# Reading a nanobody interface, swap by swap

The starting design is a 115-residue nanobody that sets all three CDR loops against a Knr4/Smi1-like domain-containing protein from Bacillus. Every structure here is modelled, and every verdict on binding is a prediction from the modelled interface, not a measurement.

Target: MQNIIIKKLEPVYGKDKKTVRTGTRVFGNIDKVNWMNVVNPPLSKEEIQVFEDEMETVFPEPYKYLLSLMNGSFLANLVRIAGQPKIGGLSDEEEYFQPFDLYSFQQLYASKKIPDSYFVFADSMDLGTIYAISEENRVLELHLRNKKVLRDLGTMEEWLDLLLEEAIRI

Starting nanobody: QVQLVESGGGLVQAGGSLRLSCAASGFTVSDYIMAWYRQAPGKEREWVAAIDIDDSETKYADSVKGRFTISRDNAKNTVYLQMNSLKPEDTAVYYCYVFSPRRYWGQGTQVTVSA

Modelled complex:
């Protein structure tokens, strides 16, 4: 059974898709290497635990939910969601589609203006936004430059629904 | 097209200083988080320093904190890494990095710190 991300994207893009050897699914070709949507394969419960151990932290439930659907992604040609990249043994194309690593995401976006309790996991350079999970498991949209909270986007499920509706507007 | 060109590397004695430069073209450095990474022989590339979009916030790896300073000159579209109190363990190729949806690295500049 396909997960909800793939189930939403597949009918809309038709033949304009492919699956690479690593299992990454891509939809809506823009040019030789760029696609409207890049969906990396999900992590198992065991793989998520290994990822938490490597990061020396326990992830918020909403982020674990995302990882169970996709190990990072780039959606709607707008939003980049961090994950755990595979290191080594990849062709150039396979490496190109690996997610941006969560550790670097959090190091690069770390700021005194963002509460330590927020879990930064995604961004949109085009929209000028950062996305974080609050202590209350809400997805918050922050202004990329000044770090102010712009919106409470609700639960992870609610945010994904909005994002996927944008991803299918071709 | 996006280009990052590092310069300012060289051989220096322990305790000395160097200033690295990263000249950028194809984008505006103030619109992105800019960073320096380094890679010593036989080791993985590691993050060294980053400067936020608004220049108000800089961040450093613990190993360089207090000794290195990242800055940028928006008029020259250039990022700098001032390295003071250099140690032999700072010996590495130093890479400029723009944190954008596409991963762009410079070619690197060699820093060698002799005992």

Numbering runs sequentially along each chain, without an antibody scheme. Binder Phe99, in CDR3, lies against target Arg80, Phe100, Phe105, Leu108 and Tyr109, and Ile33, in CDR1, shares the last two. Binder Asp31 and Asp52 form salt bridges with target Arg145 and Lys147, respectively. Each mutant is built on, and compared with, the best design so far: the incumbent.

## 1. D54E/Y97W/F99Y

The predicted interaction between the target and the D54E/Y97W/F99Y mutant suffers greatly. In the incumbent, binder Tyr97 and Phe99 both touch target Phe100, while binder Asp54 grazes target Arg145. The mutant cannot be placed reliably. Larger rings may crowd the aromatic patch, but no single swap can be blamed.

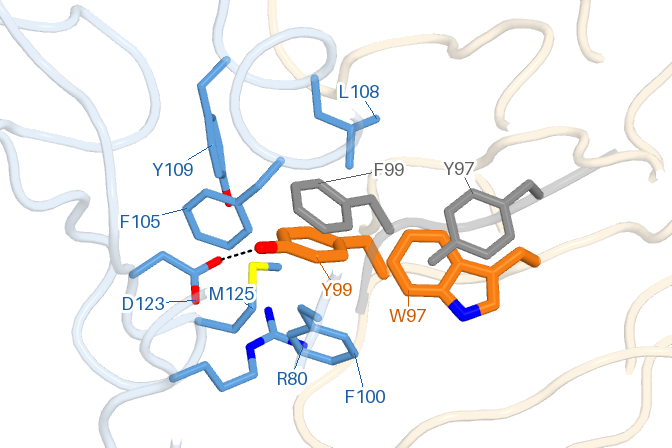
F99Y and Y97W near target Phe100, Phe105, Leu108 and Tyr109, with old side chains gray, new ones orange and target residues blue. Each close-up shows one of several predicted models, with close polar atoms joined by dashes; only those that persist from model to model count as bonds in the text.

## 2. S100N

S100N seems to diminish predicted affinity. Binder Ser100, in CDR3, hydrogen-bonds to target Arg80 through its backbone, whereas the mutant has no dependable pose. Asparagine has the same backbone atoms, so the trouble may lie in side-chain bulk or loop shape.

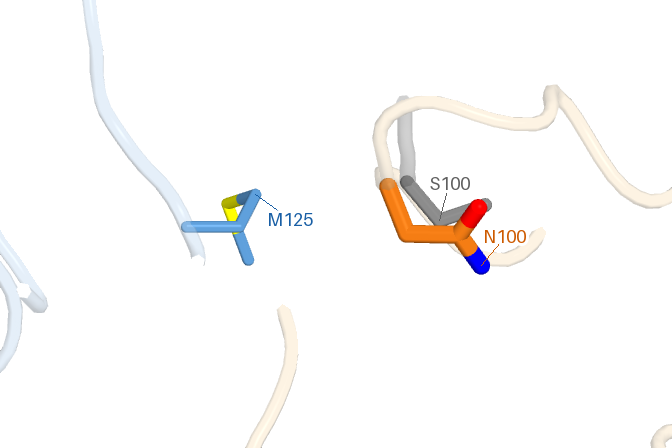
S100N beside target Met125.

## 3. S56R/Y97R/R102M

For S56R/Y97R/R102M, the computed call is far worse. Binder Ser56 only brushes target Lys113, and binder Arg102 does likewise with target Asn34 and Tyr96. The mutant's placement is uncertain. Plausible costs are the new positive charge near that lysine and the loss of the binder's Tyr97 ring from target Phe100.

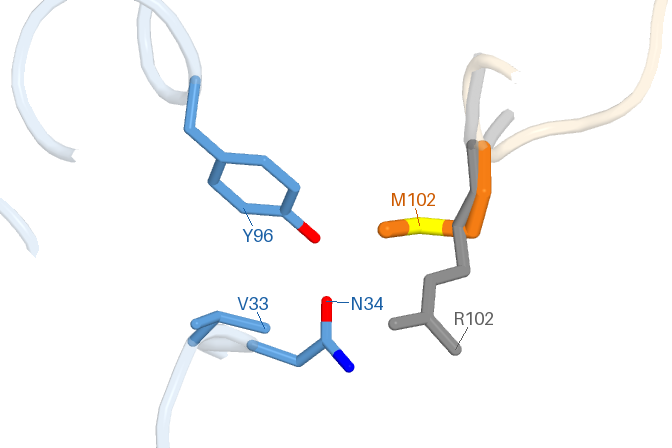
R102M laid onto the incumbent's pose, near target Val33, Asn34 and Tyr96.

## 4. D54W/P101W/R102L

The modelled interaction with the target suffers badly in D54W/P101W/R102L. Binder Pro101 rests on target Met125 in the incumbent, while binder Asp54 and Arg102 make only glancing contacts. No convincing complex emerges for the mutant. Two tryptophans add ample hydrophobic surface, but perhaps more than these sites can accommodate.

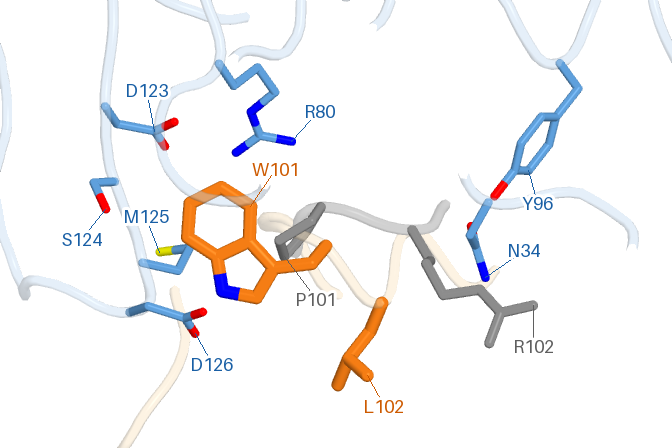
P101W and R102L laid onto the incumbent's pose, near target Arg80, Tyr96, Met125 and Asp126.

## 5. R103P

R103P seems to enhance predicted affinity. Binder Arg103, in CDR3, hydrogen-bonds to the backbone of target Pro99. Proline gives up that bond and settles against target Phe100, from which binder Tyr97 largely withdraws. Its nonpolar ring suits an aromatic neighbour and may also steady the loop. This mutant becomes the incumbent.

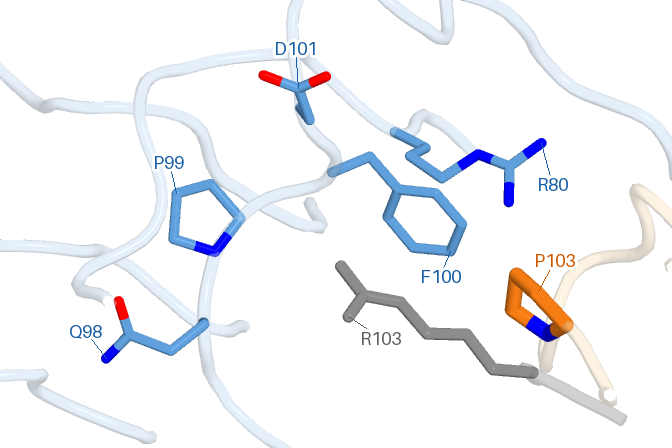
R103P near target Pro99, Phe100 and Asp101.

## 6. E57D

For E57D, the predicted call is worse. Binder Glu57, in CDR2, lies against target Ser111 and Lys112, hydrogen-bonding to the serine and to the lysine's backbone. Aspartate keeps only the serine bond, and binder Asp54 switches its salt bridge from target Arg145 to Lys113. Since charge is unchanged, shorter reach is the likely cost.

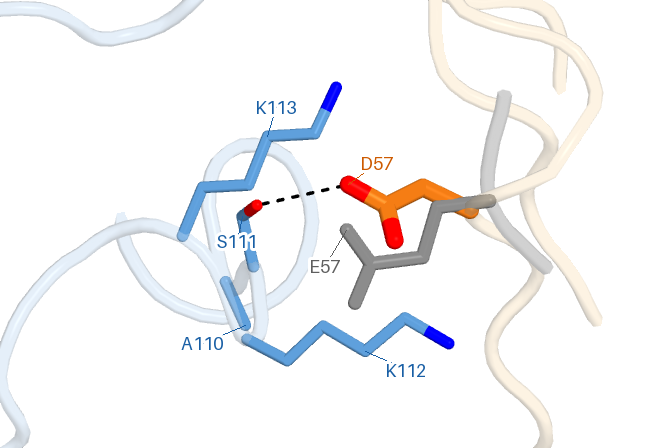
E57D beside target Ser111, Lys112 and Lys113.

## 7. S100H

The computed interaction between the target and the S100H mutant suffers. Histidine loses the backbone bond to target Arg80 and leans on target Met125, a contact that binder Pro101 gives up. A new hydrogen bond from binder Tyr37 to target Ser104 apparently fails to compensate. Fresh contacts must be weighed against those they displace.

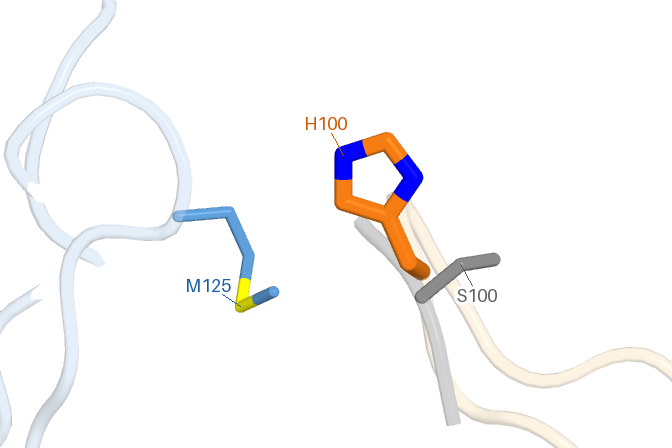
S100H next to target Met125.

## 8. A35S/S56Q/R102G

A35S/S56Q/R102G seems to diminish modelled affinity sharply. In the current incumbent, binder Arg102 lies against target Tyr96 and hydrogen-bonds to it, while binder Ala35 and Ser56 skim target Leu108 and Lys113, respectively. The mutant has no trustworthy pose. Glycine may loosen CDR3, or serine may sit poorly beside the leucine.

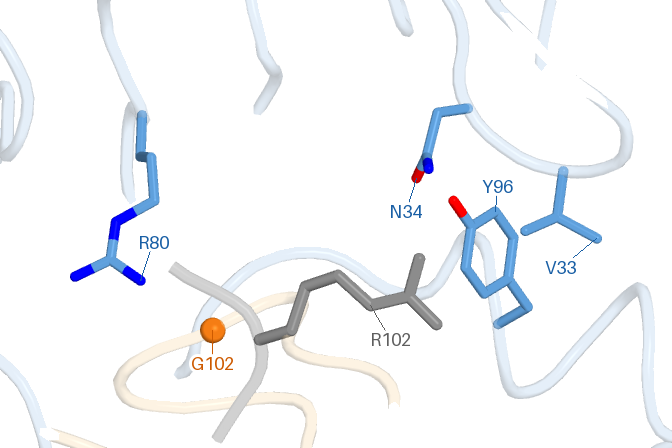
R102G near target Asn34, Arg80 and Tyr96.

## 9. D52T/I53F/R102Q

The prediction for D52T/I53F/R102Q is far worse. Threonine removes the charge that pairs binder Asp52 with target Lys147. Phenylalanine adds bulk where binder Ile53 meets target Leu144 and Arg145, and glutamine replaces the partner of target Tyr96. The mutant's contacts cannot be read with confidence, so the salt bridge is only one suspect.

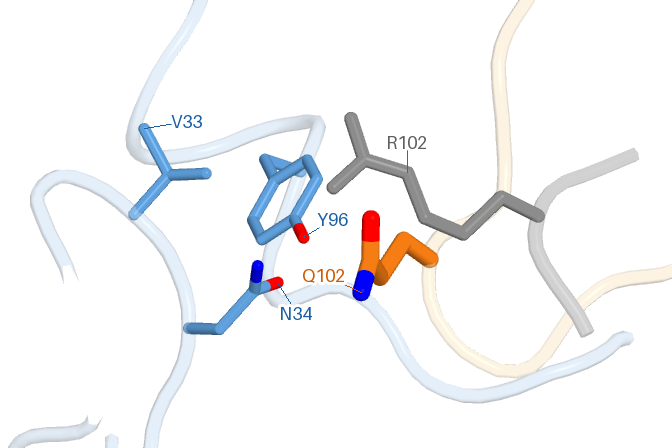
R102Q near target Val33, Asn34 and Tyr96.

## 10. S30D/I53L/R102A

The predicted interaction between the target and the S30D/I53L/R102A mutant benefits. Binder Leu53 keeps isoleucine's contacts with target Leu144 and Arg145, and binder Asp30, like the serine before it, only grazes that arginine. Binder Ala102 lets go of target Tyr96. These contacts do not explain the gain, though charge attraction or a better leucine fit might. All three swaps join R103P in the incumbent.

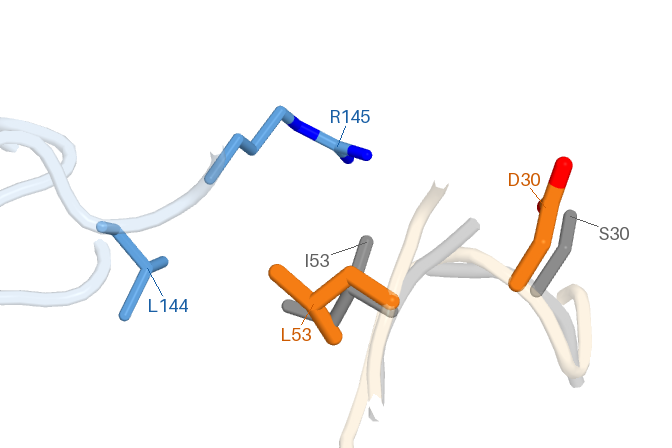
I53L and S30D beside target Leu144 and Arg145.

## 11. I33T

I33T is predicted to diminish affinity greatly. Binder Ile33 nestles against target Leu108 and Tyr109, and with threonine the nanobody finds no reliable position. Both side chains are beta-branched, but threonine is smaller and carries a hydroxyl. This lone swap suggests that the patch needs nonpolar cover.

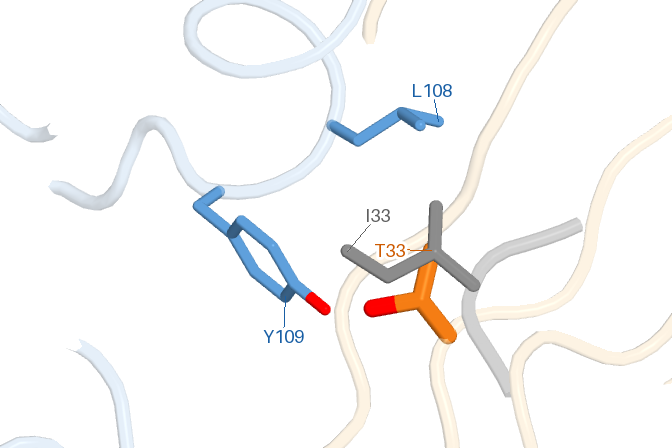
I33T beside target Leu108 and Tyr109.

## 12. Y32F/Y97R/F99L

For Y32F/Y97R/F99L, the modelled call is far worse. Binder Tyr32 rests on target Met125, binder Tyr97 now just skirts target Phe100 and Leu108, and binder Phe99 spans the aromatic patch. The mutant's pose is unresolved. Leucine may underfill that patch, or arginine may bring an unwelcome charge to its edge.

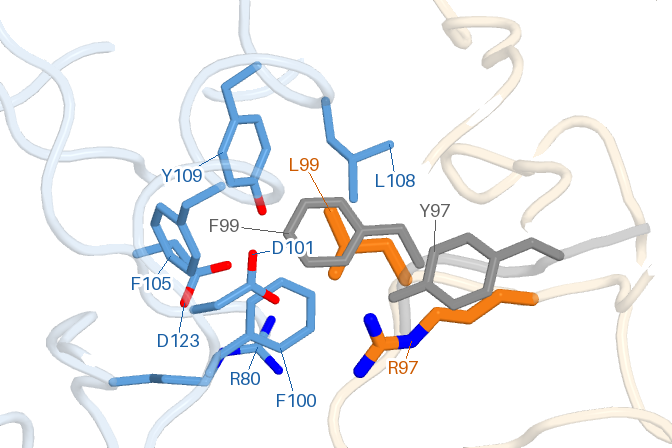
F99L and Y97R among target Arg80, Phe100, Phe105, Leu108 and Tyr109.

## 13. A50W

The computed interaction with the target suffers severely in A50W. Binder Ala50, in CDR2, makes scant contact with target Leu108, and the tryptophan mutant cannot be confidently seated. Crowding is the natural inference: a light contact need not mean there is room to fill.

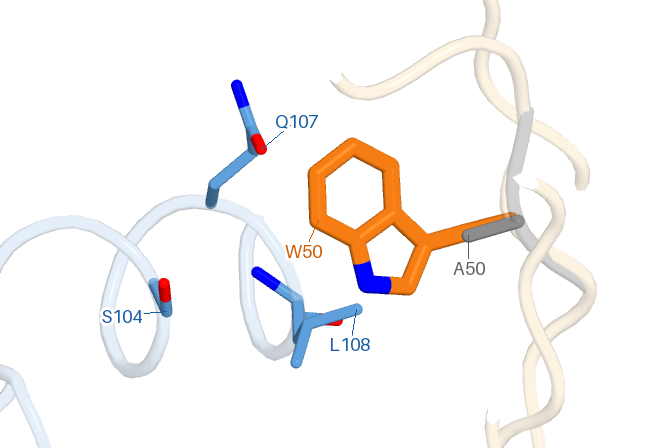
A50W laid onto the incumbent's pose, near target Ser104, Gln107 and Leu108.

## 14. D31V/D54N/Y97F

D31V/D54N/Y97F seems to cut predicted affinity steeply. Binder Asp31 and Asp54 both form salt bridges with target Arg145 in the incumbent. The mutant removes both charges, along with the hydroxyl of the lightly engaged binder Tyr97, and yields no credible pose. Losing the acids is a likely cause, though untested separately.

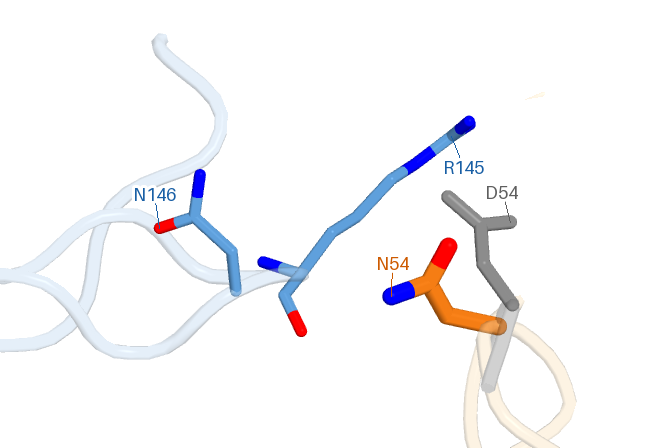
D54N beside target Arg145 and Asn146.

## 15. S100D

The computed call on S100D is far worse. The incumbent's backbone bond from Ser100 to target Arg80 cannot be followed in the mutant, whose placement is doubtful. A nearby arginine evidently does not guarantee a home for an acid. As with asparagine and histidine, a larger side chain may disturb the loop.

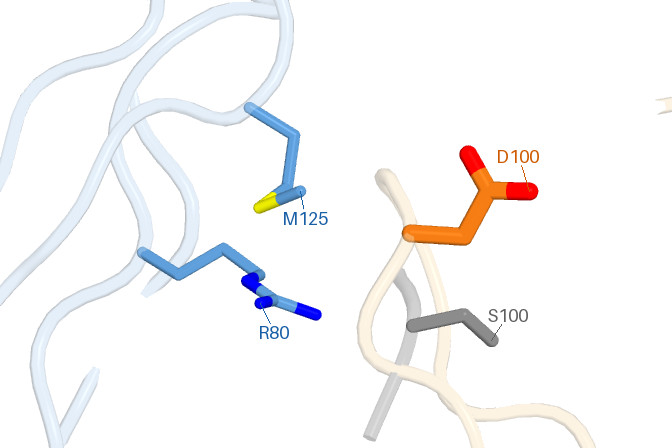
S100D near target Arg80 and Met125.

## 16. A50V/D54G/Y97N

The modelled interaction between the target and the A50V/D54G/Y97N mutant suffers heavily. Glycine removes the binder side chain that lies along target Arg145 and pairs with its charge. The other swaps add bulk near target Leu108 and remove a ring near target Phe100. No clear pose results, and any of the three could contribute.

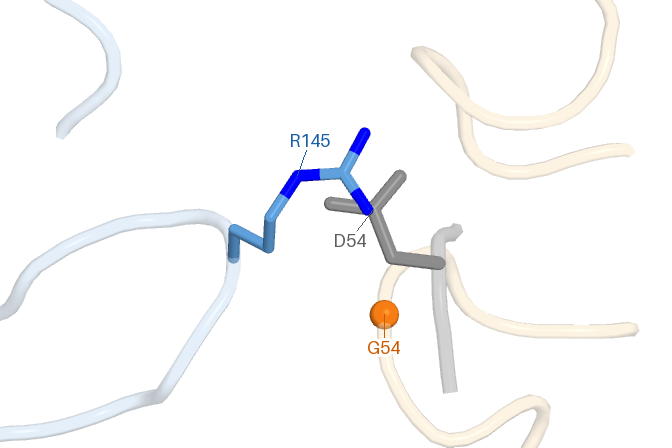
D54G beside target Arg145.

## 17. D52A/D55S/S100I

D52A/D55S/S100I is expected to diminish affinity greatly. Binder Asp52 and Asp55 form salt bridges with target Lys147 and Lys113, respectively, which neither replacement can do. Isoleucine also adds bulk where the binder's backbone bonds to target Arg80. The mutant lacks a dependable pose, and these possible costs cannot be separated.

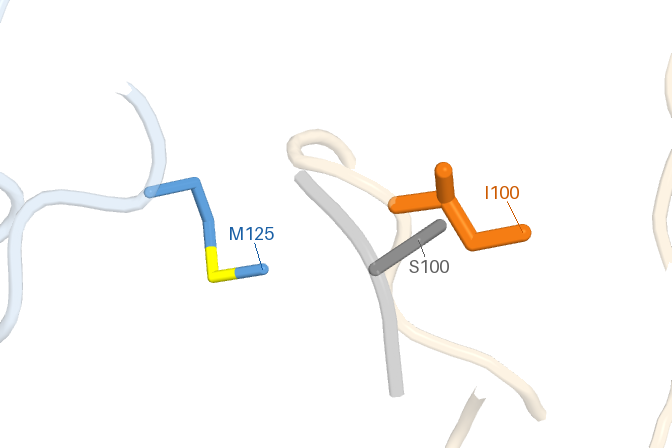
S100I beside target Met125.

## 18. P101R

For P101R, the predicted call is better. Binder Pro101 touches only target Met125. Arginine keeps that contact and reaches further across the target, lying against Phe74, hydrogen-bonding to the side chain and backbone of Asn77, and forming a salt bridge with Asp126. Its own backbone bonds to target Arg80. A long nonpolar stem with a charged tip appears to suit this mixed surface, and the swap is kept.

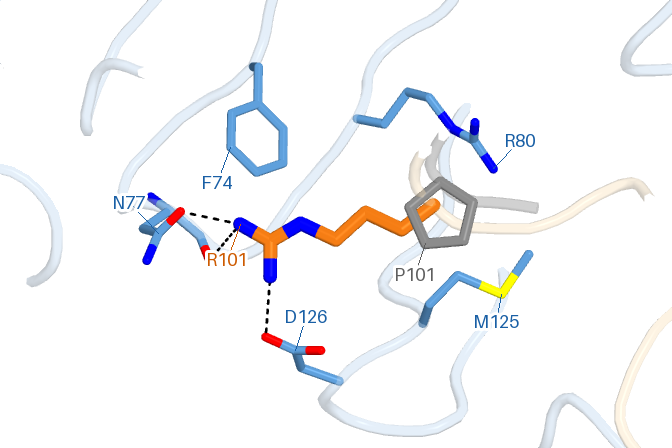
P101R among target Phe74, Asn77, Arg80, Met125 and Asp126.

## What this target wants

The best design overall carries S30D/I53L/P101R/R102A/R103P and is predicted to bind far better than the starting nanobody, with a confidently modelled interface.

Final nanobody: QVQLVESGGGLVQAGGSLRLSCAASGFTVDDYIMAWYRQAPGKEREWVAAIDLDDSETKYADSVKGRFTISRDNAKNTVYLQMNSLKPEDTAVYYCYVFSRAPYWGQGTQVTVSA

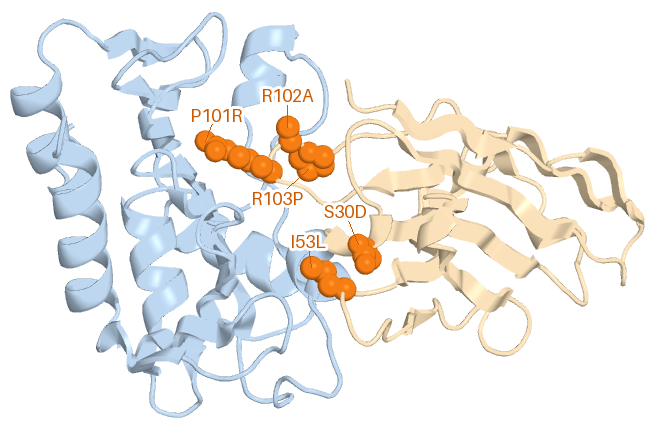
The whole final complex, with the target pale blue, the binder pale orange and side chains that differ from the start as orange spheres.

The predictions favor a nonpolar centre: binder Phe99 and Ile33 over target Leu108 and Tyr109, with binder Pro103 against target Phe100. Alongside, they favor a small serine at binder position 100 and an arginine at 101 that reaches target Asn77 and Asp126.

Around that centre, they favor acids facing the target's basic residues, with binder Asp31, Asp52 and Asp55 paired to target Arg145, Lys147 and Lys113. Binder Leu53 and Asp54 lie against that same arginine, Glu57 supplies the reach to target Ser111 and Lys112, and binder Lys59 bonds to the backbone of target Gln107, Leu108 and Ala110. The support for binder Asp30, Leu53 and Ala102 applies only to the trio.

Single swaps in the binder argue against a smaller, polar residue at 33, a bulky ring at 50, a shorter acid at 57 and larger side chains at 100. Combined swaps suggest, less firmly, leaving Phe99, Tyr97 and the interface aspartates alone.